# Mutating a minibinder against a TfoX domain protein

The target is a TfoX N-terminal domain-containing protein from Flavobacteriaceae.

Target sequence: MAASTDYLDFILDQLSNWKTIHYKRMFGCIGLYADDLMFGIVSKELLYFKVDESNKADYLAAGSEALKLFKNNSVVASFYEVPIEILEDANQVIAWAKVSLEIQKSKDKK

Starting binder: DEEEELLDRLEEIYEKDVKGSEELQDTFPQTLHLLESFDQVRIFIRLLRRARRLGLSVARMLRGYYRARRRRDPRAIRRYTDFARQ

Predicted starting complex, target first:
Amino acid sequence: MAASTDYLDFILDQLSNWKTIHYKRMFGCIGLYADDLMFGIVSKELLYFKVDESNKADYLAAGSEALKLFKNNSVVASFYEVPIEILEDANQVIAWAKVSLEIQKSKDKK
Amino acid sequence: DEEEELLDRLEEIYEKDVKGSEELQDTFPQTLHLLESFDQVRIFIRLLRRARRLGLSVARMLRGYYRARRRRDPRAIRRYTDFARQ
């Protein structure tokens, strides 16, 4: 639907001053990549960023829930919903995206 | 349909072998998103299911396959593909 296309475009615009973001659609989800690492996921008109213990508190304080996949709503505990107030502020959503990318970079170096 | 069938099979692997590990919850979707065709997804499913059937570590298999795909290592990818096809 038109809203999902507009939503992705809005997200990409909010991140445009930070990095070139690539995306790939598969299985009804959109993976968001920077530096060839997936730091975010778009699913069902919600944006999710990579989380670990370093940034989880910010998401929990906002009341964000973990990503759920598949018909049985399997929890993916490593991605949490980005609050709309963060997404609407380009400086803040970029700041949160940077943390998520750094989490992925540290895991990729292992 | 073909995509839905693959999603059901991926769901089963995720529930059984992946969701109990924070590391693998990240690795599994990243591996899936590195695949370029439904044929590669089928090989991925077979790889993990075969590891489970043979009593091998699904976690180690997933991490190894992820690294092979992430680094675009054709010799390693072929080894995993050959294992999956046995």
């Amino acid at each position: 639907m038109a809203a999902s296309t507009d939503y992705l475009d809005f997200i990409l615009d909010q991140l445009s001053n930070w990095k070139t973001i690539h995306y790939k659609r598969m299985f009804g989800c959109i993976g968001l990549y920077a530096d060839d690492l997936m730091f975010g996921i778009v699913s069902k008109e919600l944006l999710y960023f990579k989380v670990d213990e370093s940034n989880k508190a910010d998401y929990l304080a906002a009341g964000s829930e973990a990503l759920k996949l598949f018909k049985n709503n399997s929890v993916v505990a490593s991605f949490y919903e980005v609050p709309i107030e963060i997404l609407e502020d380009a400086n803040q959503v970029i700041a949160w995206a940077k943390v998520s990318l750094e989490i992925q970079k540290s895991k990729d170096k292992k | 349909d073909e995509e839905e069938e693959l999603l059901d099979r991926l769901e089963e692997i995720y529930e059984k072998d992946v969701k109990g590990s924070e590391e693998l919850q990240d690795t599994f979707p990243q591996t899936l998103h590195l695949l370029e065709s439904f044929d590669q997804v089928r090989i991925f499913i077979r790889l993990l299911r075969r590891a489970r059937r043979l009593g091998l570590s699904v976690a180690r298999m997933l991490r190894g396959y992820y690294r092979a795909r992430r680094r675009r290592d054709p010799r390693a990818i072929r080894r995993y593909t050959d294992f999956a096809r046995q």

Every structure and binding effect described here is computed, not measured.

## Helix 2 and the target's strands

Q: Binder Q30 and H33 both rest on target M38, and H33 hydrogen-bonds to target K24 and Y33. Is the interaction likely to be reinforced by Q30E+H33F?

A: Yes, likely reinforced, and this mutant becomes the parent sequence. E30 forms salt bridges with target K50 and K107, while F33 lies against target C29 and M38. Either charge pairing or nonpolar burial could be responsible.

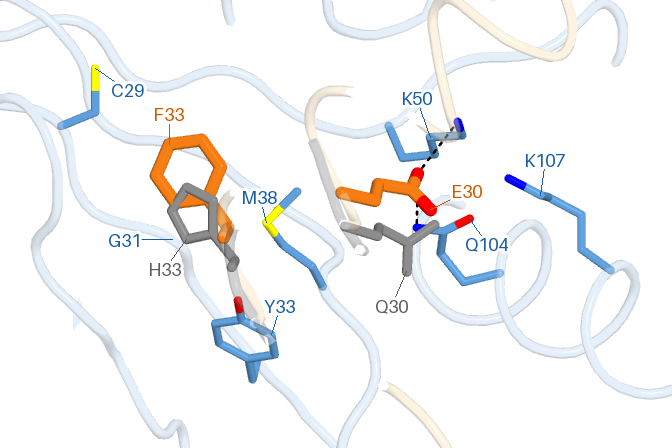
Q30E+H33F near target C29, M38, K50 and K107, with old side chains gray, new ones orange and target residues blue. Throughout, dashed lines are the polar contacts of just the one model drawn; only those that persist from model to model count as bonds in the text.

## Helix 1 and the target's aromatic loops

Q: Binder L7 touches target F27 and F70, L32 touches F27, and R70 pairs with target D108. Does L7I+L32V+R70L render the binder less effective?

A: No; it is predicted to be equally effective, and the parent sequence stays. I7 and V32 keep those nonpolar contacts. L70 gives up the salt bridge, which seems dispensable.

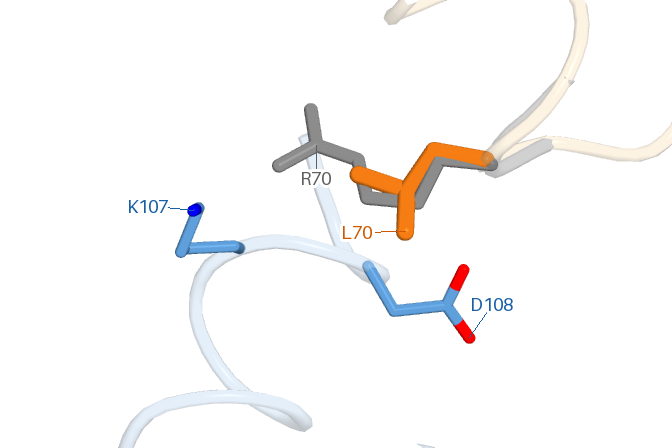
R70L beside target K107 and D108, with the old binder laid onto the new pose.

Q: Binder Y14 meets target F70 and S74 and hydrogen-bonds to the V75 backbone, while binder P29 touches target V76. Is Y14F+P29A a weaker or stronger partner?

A: Stronger, the prediction suggests, so both mutations are kept. The packing survives without the hydroxyl's bond, and binder E22 gains contacts with target K56 and A77. Removing proline may steady helix 2, though neither mutation is tested alone.

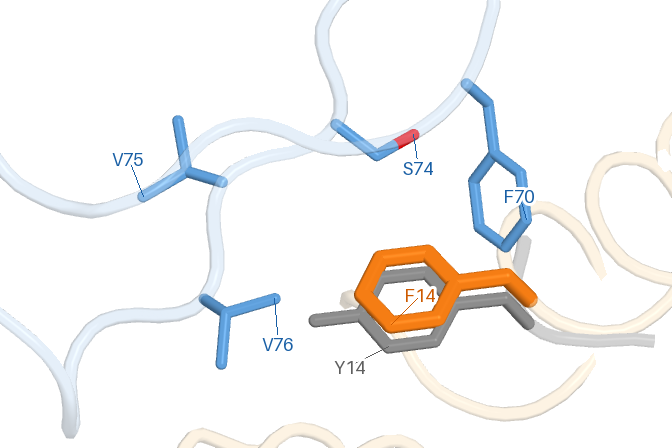
Y14F among target F70, S74, V75 and V76.

## Around target M38 and F27

Q: Binder F33 nestles against target C29, M38 and I41, while E36 grazes target K24 and M26. Judge F33L+E36Y: does binding drop?

A: Yes, predicted binding drops, and the mutant is set aside. Y36 settles on target K24, but L33 loses C29. Leucine may fill this site less well than a ring.

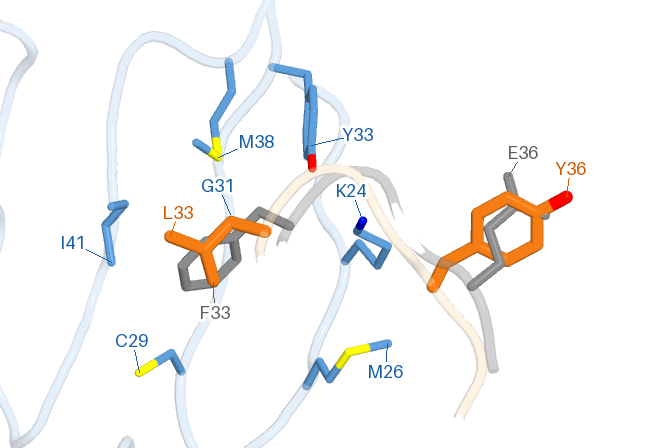
F33L+E36Y near target K24, M26, C29, M38 and I41.

Q: Binder E11 touches target F70 and hydrogen-bonds to N72, E22 pairs with target K56, and F33 covers target M38. Does E11W+E22Q+F33K improve complementarity?

A: No, predicted binding worsens sharply, so the parent sequence stands. No reliable bound structure emerges, leaving no contacts to interpret. Putting lysine's charge into a nonpolar site is one plausible cost.

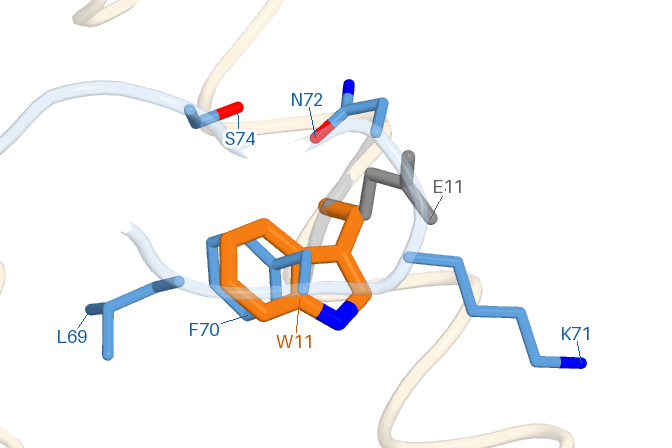
E11W near target F70, N72 and S74, with the mutant laid onto the earlier design's pose.

Q: With binder F33 spanning target C29, M38 and I41, how does F33V alone look for binding?

A: Poor; modelled binding deteriorates, and F33 stays. Valine keeps only target M38, and backbone hydrogen bonds to target K24 and Y33 disappear. It is probably too short to span the patch.

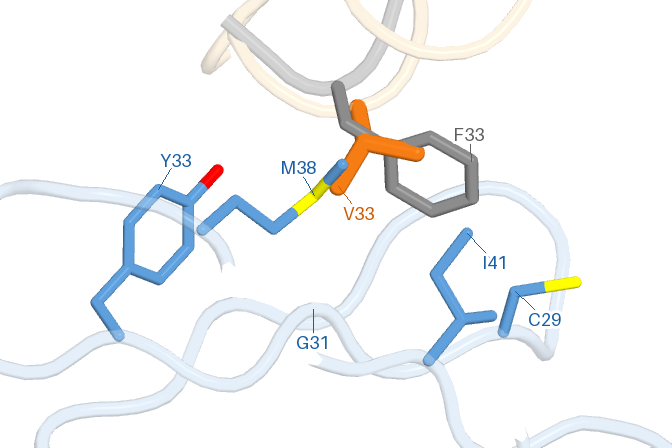
F33V facing target C29, Y33, M38 and I41.

Q: Binder E3 touches target F27 and hydrogen-bonds to its backbone, while R71 sits near the like-charged target K110. Is the interaction likely to be reinforced by E3Y+R71D?

A: No, likely undermined, and neither is kept. Y3 still touches F27 but loses the bond, and D71 finds no steady partner. Polar contacts lost here and along helix 2 may outweigh any relief from repulsion.

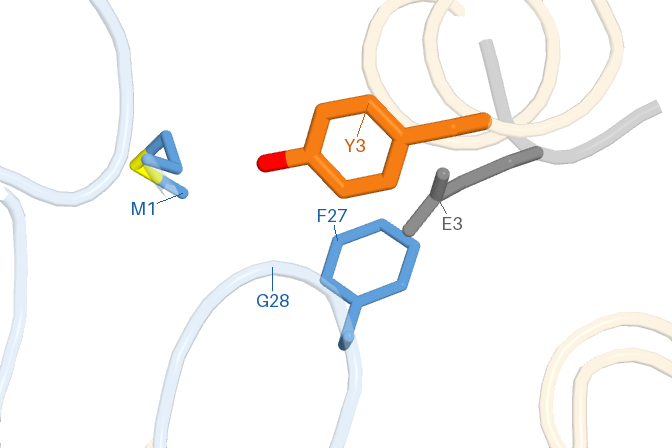
E3Y beside target M1, F27 and G28.

Q: Binder L10 contacts target F27 and F70, E22 pairs with target K56, and F33 reaches target C29. Does L10F+E22Q+F33Y render the binder less effective?

A: Yes, far less effective in the prediction, so it is discarded. All those contacts except F70 disappear, as do helix 1 hydrogen bonds to target N72. Extra bulk may shift the fit, but the blame cannot be apportioned.

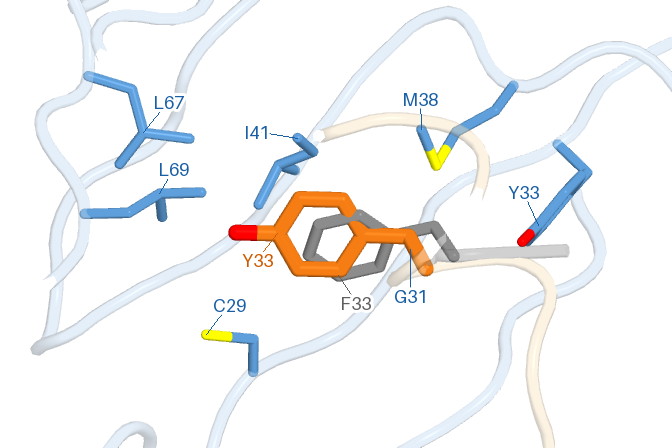
F33Y among target C29, G31, Y33, M38 and I41.

Q: Binder E30 pairs with target K50 and K107, V41 touches target F27, and M61 has no steady target contact. Is E30Q+V41A+M61Y a weaker or stronger partner?

A: Stronger, it appears from the model, and this is the new parent sequence. Q30 trades its salt bridges for contact with target M38, A41 only brushes F27, and Y61 makes no lasting contact. Binder F14 and Q25 gain packing on target V76, but the contacts do not clearly explain the improvement.

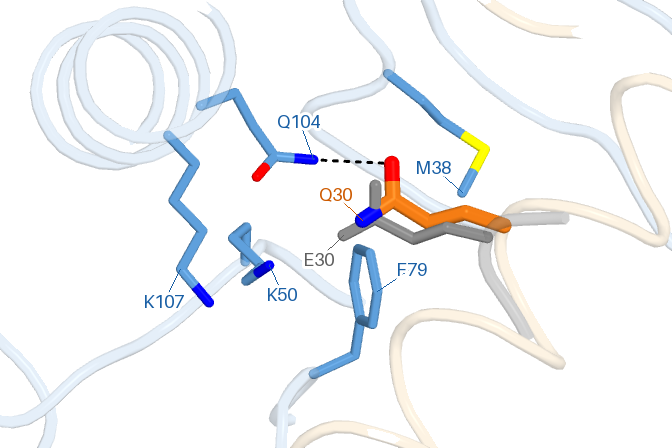
E30Q near target M38, K50, Q104 and K107.

## Along target F70 to V76

Q: Binder F14 lies on target F70, S74 and V76, and F38 on target M26 and F27. Judge F14Y+F38D: does binding drop?

A: No, computed binding holds steady, and the parent sequence is retained. Y14 bonds to the target V75 backbone, while D38 loses contact. Either both changes matter little or they cancel.

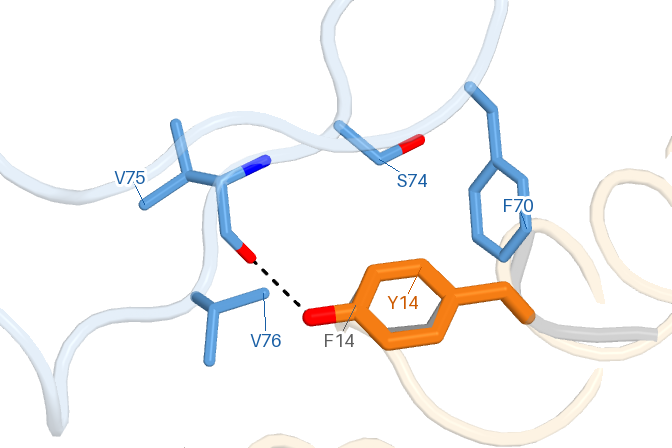
F14Y beside target F70, S74, V75 and V76.

Q: Binder L10, E11 and F14 all touch target F70, and E11 hydrogen-bonds to target N72. Does L10F+E11D+F14V improve complementarity?

A: No, predicted binding worsens greatly, and the mutant is dropped. F10 keeps leucine's partners, but D11 touches only target K71 and V14 only target V75. Binder E15 also loses target N72 and S74. The shorter side chains probably loosen the hold on this stretch.

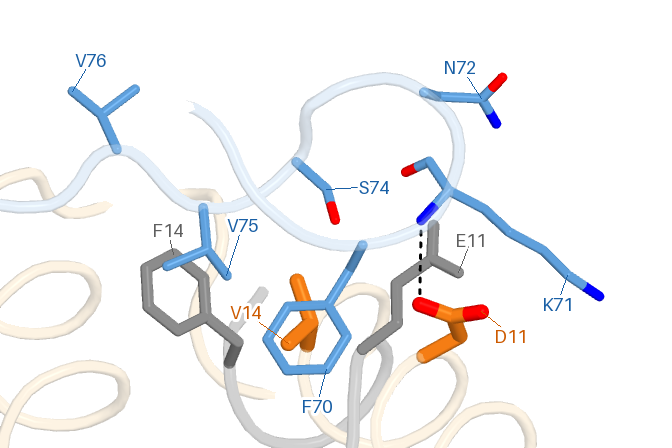
E11D+F14V along target F70, K71, N72, S74 and V75.

Q: Binder L7 leans on target F27 and F70. How does L7K look for binding?

A: Promising: predicted binding improves, and K7 joins the parent sequence. Lysine still contacts both rings, while binder E11 shifts a hydrogen bond from target N72 to S74. Its hydrocarbon stem can pack like leucine, and its charge might favor aromatic faces or nearby binder acids.

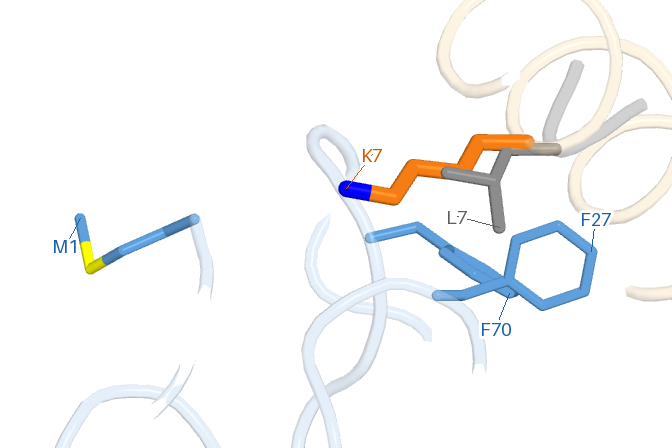
L7K beside target M1, F27 and F70.

## The M38 patch and the N72 loop

Q: Binder Q30 rests on target M38, and L34 skims target K24 and Y33. Is the interaction likely to be reinforced by Q30E+L34F?

A: No, likely undermined badly, so neither is adopted. E30 regains salt bridges to target K50 and K107, F34 just grazes K24, and binder K7 loses target F70. The contacts do not explain so large a fall.

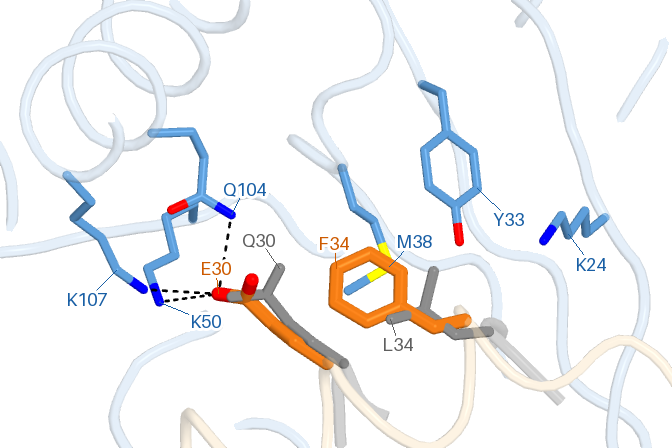
Q30E+L34F near target K24, Y33, M38, K50 and K107.

Q: Binder F33 now contacts target M26, C29, I30, G31, M38 and I41. Does F33V render this parent sequence less effective?

A: Yes, it is predicted to be less effective, and F33 remains. Valine reaches only target K24 and M38, again suggesting an underfilled site.

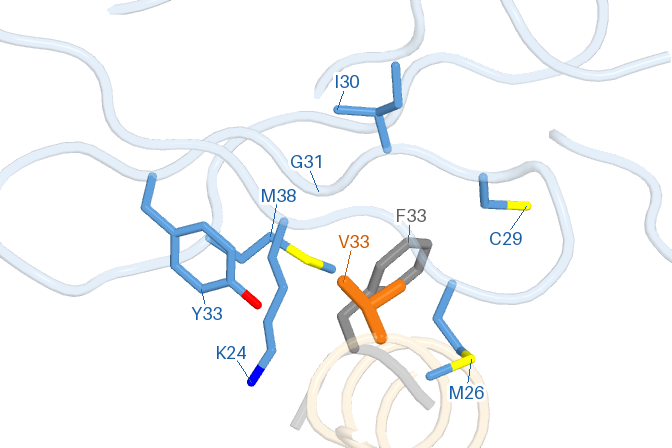
F33V among target K24, M26, C29, I30, G31 and M38.

Q: Binder E11 touches target F70 and N72 and hydrogen-bonds to S74 and the N72 backbone. Is E11Y a weaker or stronger partner?

A: Much weaker, by the computation, so E11 stays. Tyrosine keeps the packing and bonds to the N72 side chain, but loses glutamate's bonds. Binder L6, K7 and F14 also shed contacts, suggesting that the ring disturbs how helix 1 sits.

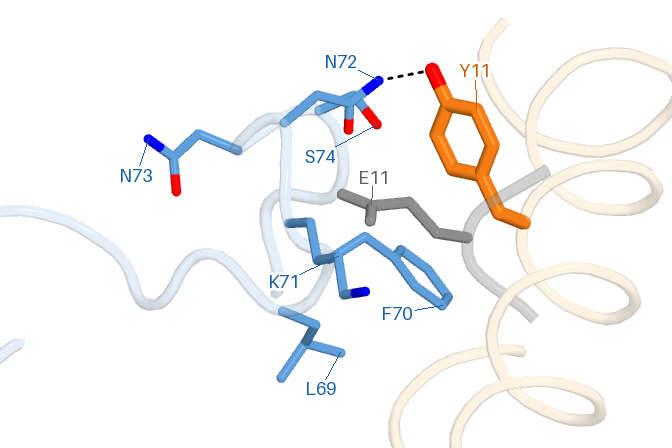
E11Y beside target F70, N72 and S74.

Q: Binder F33 fills the largely nonpolar patch around target C29, M38 and I41. Judge F33Q: does binding drop?

A: Yes, expected binding drops steeply, and the mutation is rejected. Q33 hydrogen-bonds to the target G31 backbone and, through its own backbone, to target K24 and Y33, yet packs only against M38. These bonds apparently cannot repay the lost nonpolar burial.

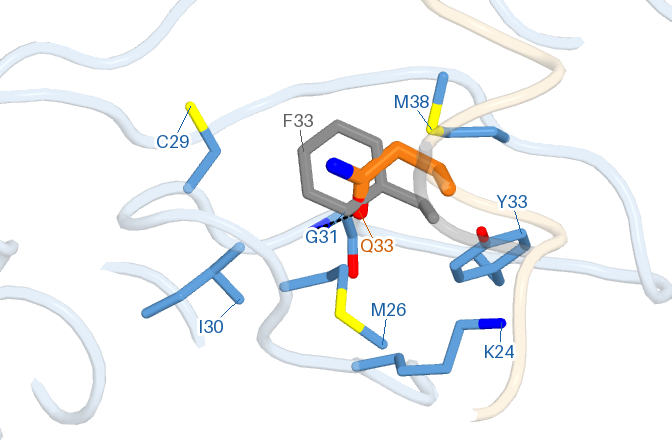
F33Q near target K24, G31, Y33 and M38.

Q: Binder T27 has no steady target contact, and F33 occupies that same patch. Does T27A+F33V improve complementarity?

A: No, predicted binding is about unchanged, and the parent sequence stays. V33 again touches only target K24 and M38, and A27 has no steady partner. Since F33V alone fares worse, alanine may compensate indirectly, perhaps by favoring the helix.

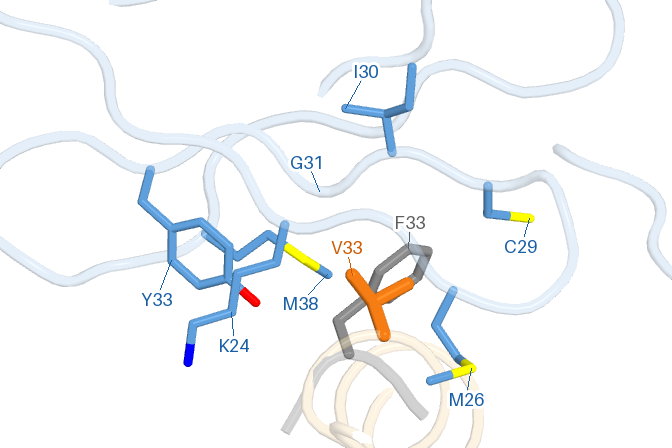
F33V facing target K24, M26, C29 and M38.

## What this target wants from a binder

The best design is the L7K mutant, predicted to bind far better than the start and in a confidently modelled pose. It carries L7K+Y14F+P29A+H33F+V41A+M61Y, with position 30 back to glutamine.

Final binder: DEEEELKDRLEEIFEKDVKGSEELQDTFAQTLFLLESFDQARIFIRLLRRARRLGLSVARYLRGYYRARRRRDPRAIRRYTDFARQ

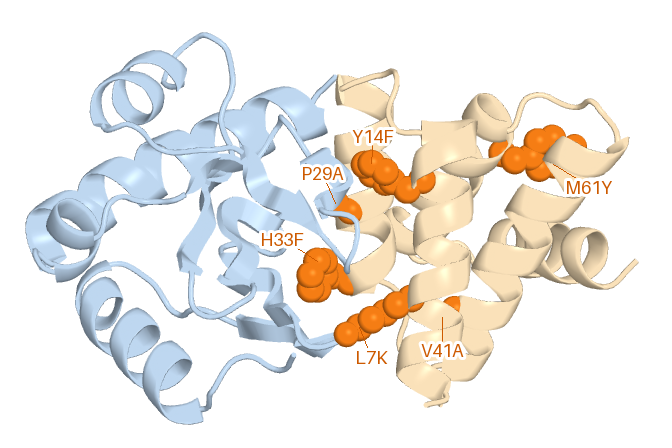
The final complex, with the target pale blue, the binder pale orange and side chains that differ from the start as orange spheres.

The predictions most clearly favor phenylalanine at binder position 33, filling the nonpolar patch around target C29, M38 and I41, and glutamate at 11, hydrogen-bonding to target N72 and S74. They also prefer lysine to leucine at 7, against target F27 and F70. Support for binder L10, an aromatic ring at 14, A29 and Q30 comes only from combined mutations.

They disfavor polar side chains at 33, and smaller ones unless something compensates. Every mutant that replaces binder E11 or includes L10F fares far worse, though only E11Y is isolated. Extra salt bridges are no dependable gain: in these models, nonpolar fit and well-placed hydrogen bonds to the target's N72 loop seem to matter more.